The site considered here on CopZ, a copper chaperone from Bacillaceae, posed a problem of mixed chemistry. Its two helices carried acidic and basic side chains among alanines and leucine, and the neighbouring loops left backbone groups exposed. An antibody Fv had to satisfy these polar groups while covering the nonpolar surface between them.

Target sequence: MELTLEVNGMSCEKCRESVKDALQTLEGVHGVEVLLESGKVHIAYDEAYVSKGLMKEAVRAQGYEAVG

Starting Fv: VH: QVQLLESGGKLVKPGGSLRLSCAASGFTFSKYQMIWIRQAPGKGLEWISYINRFGNATIYADSLMGRFTISRDNAKNSLYLQMNSLRTEDTAVYYCARRQSISFDSSGRYSYSVHWGQGTLVTVSS VL: DIVMTQSPLSLPVTPGEPASISCRSSQSLQTITGLNWLEWYLQKPGQSPQLLIYLASNRASGVPDRFSGSGSGTDFTLKISRVEAEDAGVYYCMQDYSDTDTFGGGTKVEIK

Predicted starting complex, target first:
Amino acid sequence: MELTLEVNGMSCEKCRESVKDALQTLEGVHGVEVLLESGKVHIAYDEAYVSKGLMKEAVRAQGYEAVG
Amino acid sequence: QVQLLESGGKLVKPGGSLRLSCAASGFTFSKYQMIWIRQAPGKGLEWISYINRFGNATIYADSLMGRFTISRDNAKNSLYLQMNSLRTEDTAVYYCARRQSISFDSSGRYSYSVHWGQGTLVTVSS
Amino acid sequence: DIVMTQSPLSLPVTPGEPASISCRSSQSLQTITGLNWLEWYLQKPGQSPQLLIYLASNRASGVPDRFSGSGSGTDFTLKISRVEAEDAGVYYCMQDYSDTDTFGGGTKVEIK
Repeated sequence: MELTLEVNGMSCEKCRESVKDALQTLEGVHGVEVLLESGKVHIAYDEAYVSKGLMKEAVRAQGYEAVG
Repeated sequence: QVQLLESGGKLVKPGGSLRLSCAASGFTFSKYQMIWIRQAPGKGLEWISYINRFGNATIYADSLMGRFTISRDNAKNSLYLQMNSLRTEDTAVYYCARRQSISFDSSGRYSYSVHWGQGTLVTVSS
Repeated sequence: DIVMTQSPLSLPVTPGEPASISCRSSQSLQTITGLNWLEWYLQKPGQSPQLLIYLASNRASGVPDRFSGSGSGTDFTLKISRVEAEDAGVYYCMQDYSDTDTFGGGTKVEIK
């Protein structure tokens, strides 16, 4: 399964790495890519283990808005 | 039982090079971000460098002027700091530390931890 | 870099009395959603630092509830409601907001 989130407030290199790390820590997330120009985050995941809501909460826990 | 053990600190002359190691045990090393911090004798803490869990993103303090390189070998559970063009002001105890992003514990609460090693002393003197 | 300024530099405290340490940053540490990337550490004599508080106000695991953090933006405070002998050491604030982390200069808490 694939999901693209729009992530607002993620303006620095460590900010982007923090979001990637939080998502990659979730069981069932297989890949995370930050799309440079748009603040979009592409996530490859197994829906049997992780939900959209949990992925959005993982992003929000770092201090950023997640829309998608 | 998280353990981080730094090694390689010794006396070196100005202009010299030294590689520090940090051996990790008691956790899955490849799932964690790592940092180096130093503390000059009698002084405060100074962050040096960051590396993500994969080793493909690194960040350095500006004060290092490109002289230090952080790296990791996840197969060996080891973190490294290559220090070149050493100066007397690089004299310090060097700590490695395990970092993570904000996560959830088993009760659904946010959790976060940072674990530090014991440090290794680097002395840069003529 | 974000400059972190602590006060006081030295804080002698009688056991059982409260203590308060101030930390000020040269720019806001607050994210778009209102989280503040400010941490507090304690370095006890002869030991490595240990995390006390993250995100300005959350106690790390195992930290006694006599420790509390507060503040937002540029002004932050660590409070110890009743200081114990084991609380002696140097307290550091640290910002993790920007790409480069920076520590405050430290506050030495001494038990009288």

All structures and changes in binding described here were computed, not measured. Numbering is sequential along each chain rather than by an antibody scheme. Binder residues are marked VH or VL, and each variant was made from the best design so far, called the baseline.

Carrying VH Q33Y and VH F54G, the binder was predicted to bind better than the starting design. VH Q33 in CDR-H1 had hydrogen-bonded to target D21, which tyrosine only grazed, and glycine in CDR-H2 gave up the phenylalanine's contact with target Q24. VH Y50 now met target K14, VH R53 leaned against D21, and VH F104 exchanged target L54 for A61, while VL D99 lost one hydrogen bond to K14. The gain may have come from this resettling, though neither swap was isolated. Both entered the baseline.

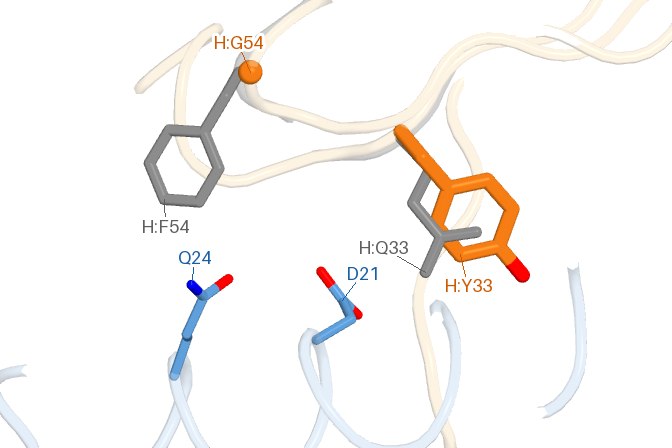
VH Q33Y and VH F54G near target D21 and Q24, with old side chains gray, new ones orange and target residues blue. Dashes in these pictures mark polar contacts in a single prediction; the text follows the consensus of the predictions, so the two can differ.

Against the baseline, the variant with VH Y110I and VL I32V roughly tied on predicted affinity. Isoleucine in CDR-H3 lost the tyrosine's contact with target A61, and the shorter valine in CDR-L1 touched target G9 instead of Y64 and E65. Both positions seemed tolerant, but the baseline was kept.

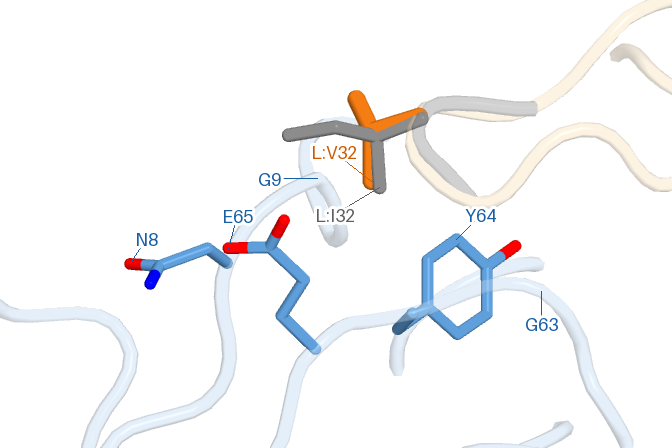
VL I32V near target G9, Y64 and E65.

Swapping in VH S101P and VH F104L was expected to leave a far weaker binder, and no reliable complex emerged. In CDR-H3, the serine had hydrogen-bonded to target S18 and D21, and the phenylalanine had rested against E57, A58 and A61 on the other helix. The pair thus altered the loop's hold on both helices and was discarded.

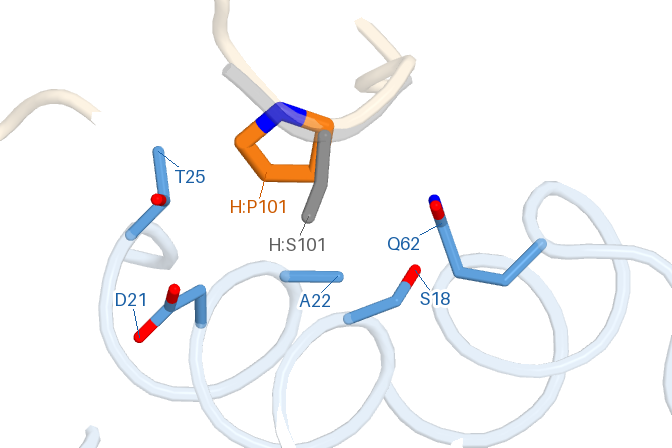
VH S101P near target S18, D21 and A22.

For the binder carrying VL L35P, the modelled association was strongly disfavored relative to the baseline. Leucine in CDR-L1 had covered target A61 and G63, whereas the variant could not be placed with confidence. Proline has less reach and restricts the backbone, so it may have distorted the loop. Leucine stayed.

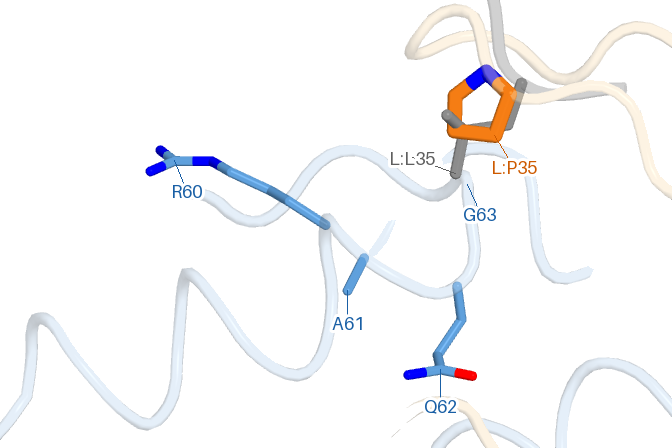
VL L35P near target A61 and G63.

Together, VH I102P and VL I32V were expected to weaken the complex greatly, leaving its geometry uncertain. VH I102 in CDR-H3 had lain against target A61 and Q62, with a backbone hydrogen bond to Q62, and VL I32 had touched Y64 and E65. Proline lacks an amide hydrogen and the valine had been tolerated earlier, making proline the likelier cause. Neither was retained.

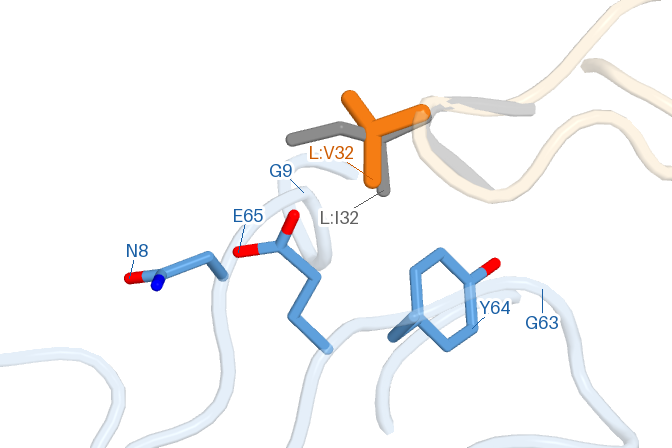
VL I32V beside target G9, Y64 and E65.

The predicted interaction between the target and the VH S101G variant suffered badly, with no dependable binding mode. Glycine removed the hydroxyl and the small side chain that had fitted against target D21 and A22, and it may also have loosened CDR-H3. This single swap marked the position as sensitive, and serine was kept.

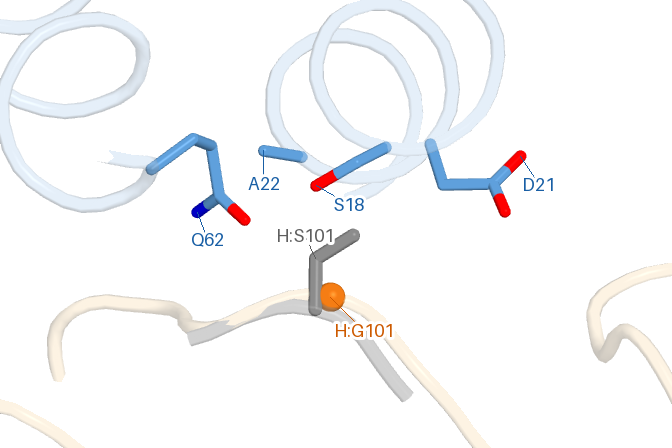
VH S101G near target S18, D21 and A22.

Carrying VH Y50R and VH S101N, the binder was predicted to bind far worse than the baseline and found no convincing placement. Arginine brought positive charge to CDR-H2 where tyrosine had contacted target K14, itself positive. Asparagine was polar but bulkier than the serine beside target S18 and D21. Either could have been responsible, and both were dropped.

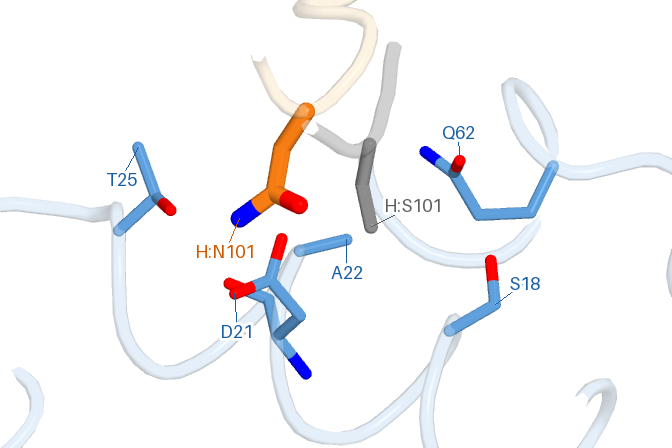
VH S101N near target S18, D21 and A22, with the variant laid onto the earlier design's pose.

The variant with VH Y33N and VL D99L lost heavily to the baseline on predicted affinity, and its arrangement was unresolved. VH Y33 had only brushed target D21. VL D99 in CDR-L3, however, had hydrogen-bonded to the backbone of target E13 and K14, despite the like charge of E13. A leucine side chain cannot accept such bonds, which plausibly contributed. The baseline stood.

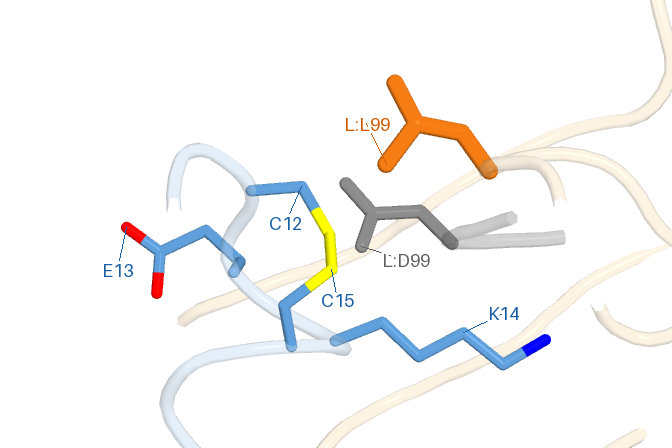
VL D99L near target C12, E13 and K14.

Swapping in VH Y110W and VL L35M was expected to give a much weaker binder, without a trustworthy complex. Both original residues had touched target A61, and the leucine also G63. The larger ring or the longer, flexible methionine may have fitted this patch poorly, but the contacts did not settle the cause. Neither was adopted.

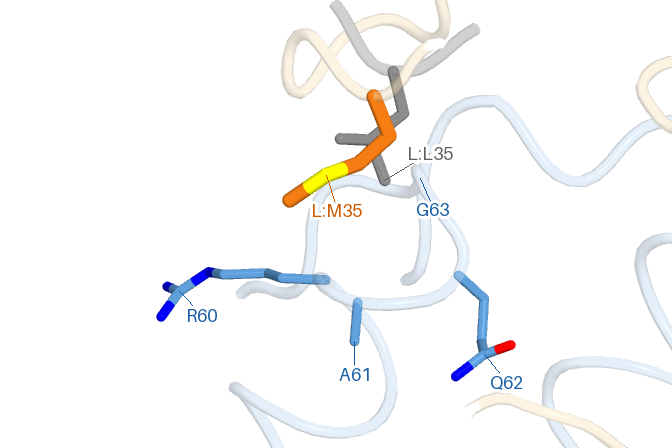
VL L35M near target A61 and G63.

With VH F104L alone, the computed association was strongly disfavored relative to the baseline. Leucine kept target E57 and A58 and traded A61 for L54. Elsewhere, VH R53 lost its hydrogen bonds to target T25 and the D21 backbone, and VH I102 lost its packing against Q62. The cost seemed to lie in these wider changes, and the swap was not taken.

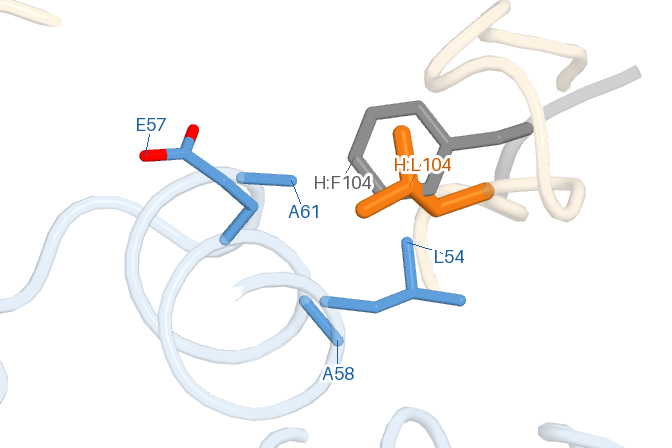
VH F104L near target L54, E57, A58 and A61.

VH T58R with VL D99G was expected to weaken the complex severely, and no credible docking resulted. The CDR-H2 threonine had made only glancing contact with target E13, which an arginine could in principle pair with. Glycine removed the carboxylate facing the backbone of target E13 and K14. As with leucine there, its loss was a plausible but unisolated cause, and the pair was rejected.

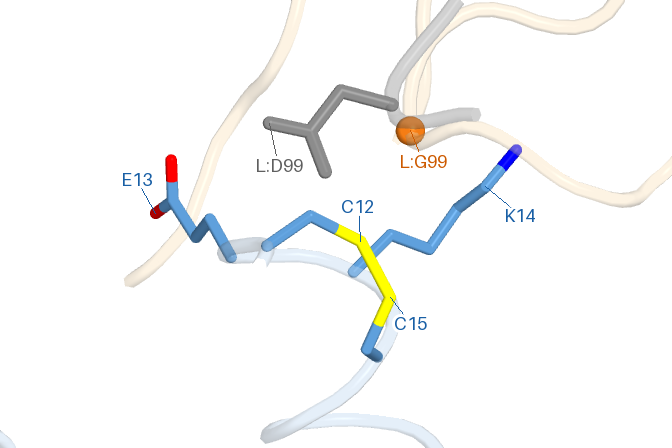
VL D99G near target C12, E13 and K14, with the variant laid onto the earlier design's pose.

The modelled interaction suffered greatly with VH S101K and VL W37Y, and the binder's position became uncertain. Lysine could complement target D21 in charge but was probably too long for the serine's place. VL W37 in CDR-L1 had contacted target Q62 and hydrogen-bonded to its backbone, a geometry that tyrosine might not reproduce. Neither swap went forward.

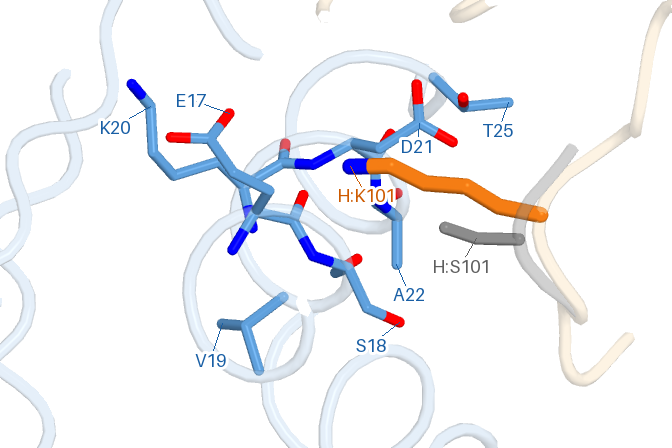
VH S101K near target S18, D21 and A22, with the variant laid onto the earlier design's pose.

Carrying VL T33M and VL L35Y, the binder was predicted to bind worse than the baseline. Methionine kept the threonine's contacts with target G63, Y64 and E65, and hydrogen-bonded to G63 from backbone to backbone. Tyrosine covered A61 and G63 as leucine had. Such similar contacts did not explain the loss, although added bulk in CDR-L1 may have mattered. The baseline was unchanged.

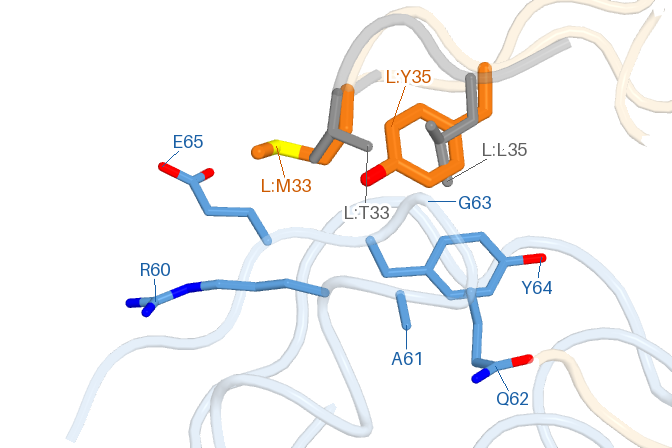
VL T33M and VL L35Y near target A61, G63, Y64 and E65.

Against the baseline, the VH S101P variant lost on predicted affinity. Proline still sat against target D21 and A22 but made none of the serine's hydrogen bonds, and VH R53 lost its packing with D21. It fared less badly than glycine, suggesting that both filling this small space and offering a polar group helped. Serine remained.

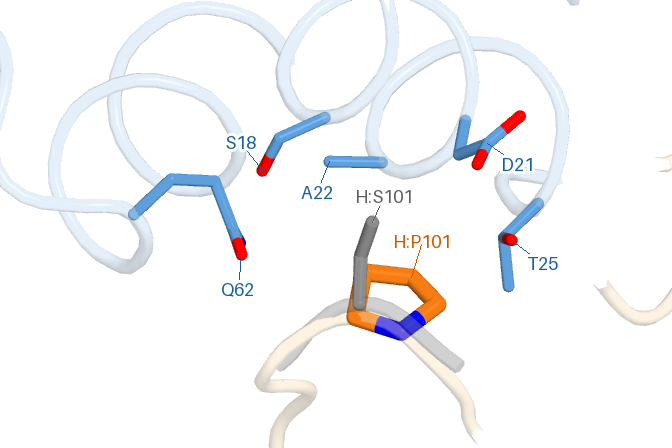
VH S101P beside target S18, D21 and A22.

Swapping in VH A57L and VH Y110I was expected to make a stronger binder. Alanine in CDR-H2 had touched only target E17, whereas leucine also reached E13, presumably covering the nonpolar stems of both glutamates. Isoleucine again gave up target A61, and VH S101 lost its hydrogen bonds and packing with D21, which were evidently dispensable here. The earlier tie involving VH Y110I hinted that leucine supplied the gain, without proving it. Both joined the baseline.

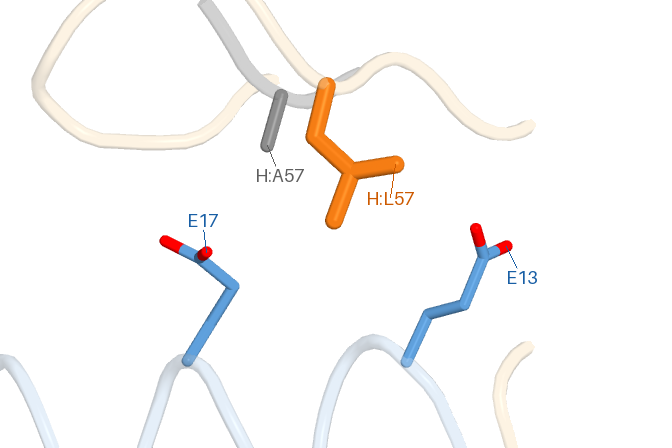
VH A57L near target E13 and E17.

On this new baseline, the predicted association of the VH F104L variant was favored. Leucine again contacted target L54, E57 and A58 and released A61. This time no contacts were lost elsewhere, and VL I32 gained one with target E65. The same swap had been very costly before, so its effect apparently depended on having VH L57, VH I110 or both. It was carried forward.

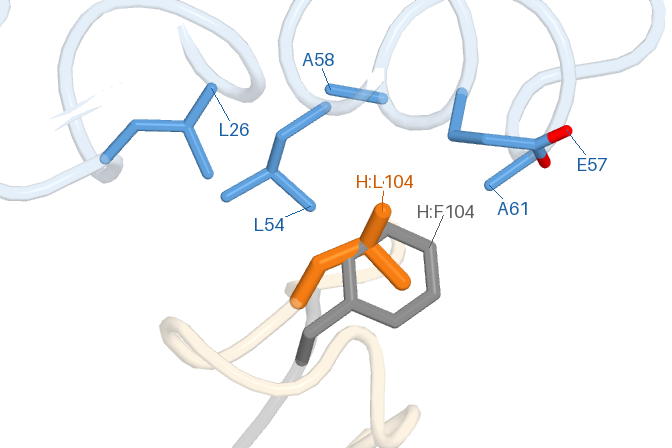
VH F104L near target L26, L54, E57, A58 and A61.

The best design overall combined VH Q33Y, F54G, A57L, F104L and Y110I with an unchanged VL. It was predicted to bind far better than the start, with a confidently modelled interface.

Final Fv: VH: QVQLLESGGKLVKPGGSLRLSCAASGFTFSKYYMIWIRQAPGKGLEWISYINRGGNLTIYADSLMGRFTISRDNAKNSLYLQMNSLRTEDTAVYYCARRQSISLDSSGRISYSVHWGQGTLVTVSS VL: DIVMTQSPLSLPVTPGEPASISCRSSQSLQTITGLNWLEWYLQKPGQSPQLLIYLASNRASGVPDRFSGSGSGTDFTLKISRVEAEDAGVYYCMQDYSDTDTFGGGTKVEIK

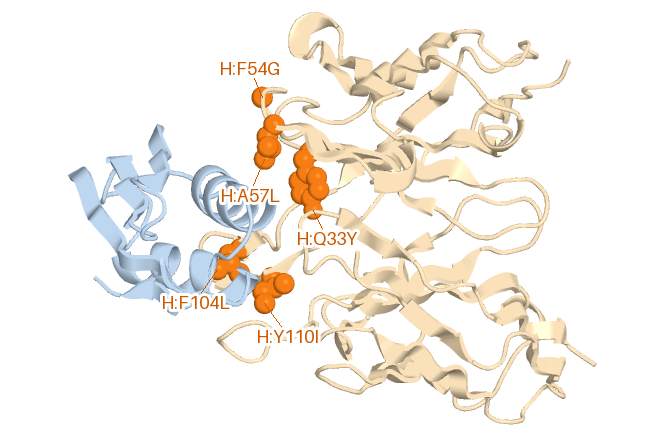
The final complex, with the target pale blue, the binder pale orange and side chains differing from the start as orange spheres.

The predictions favored polar partners along the target's first helix. VL D96 and VL D101 formed salt bridges with K14, VL D99 met the backbone of E13 and K14, VH N52 bonded to E17, and VH R53 engaged D21 and T25, although most of these were never swapped. The small, polar VH S101 suited the space at target S18 and A22. Aliphatic side chains were favored at VH L57 over target E13 and E17, at VH I102 against A61 and Q62, at VL L35 over G63 and, in the right background, at VH L104 against L54, E57 and A58. VL T31, VL T33 and VL W37 supplied hydrogen bonds to the target backbone at Q62 and G63.

The predictions argued against glycine or proline at VH 101 and proline at VL 35. Less directly, they disfavored larger residues at VH 101, proline at VH 102, removal of the VL D99 carboxylate and added bulk in CDR-L1. They also cautioned against judging a swap on one background alone.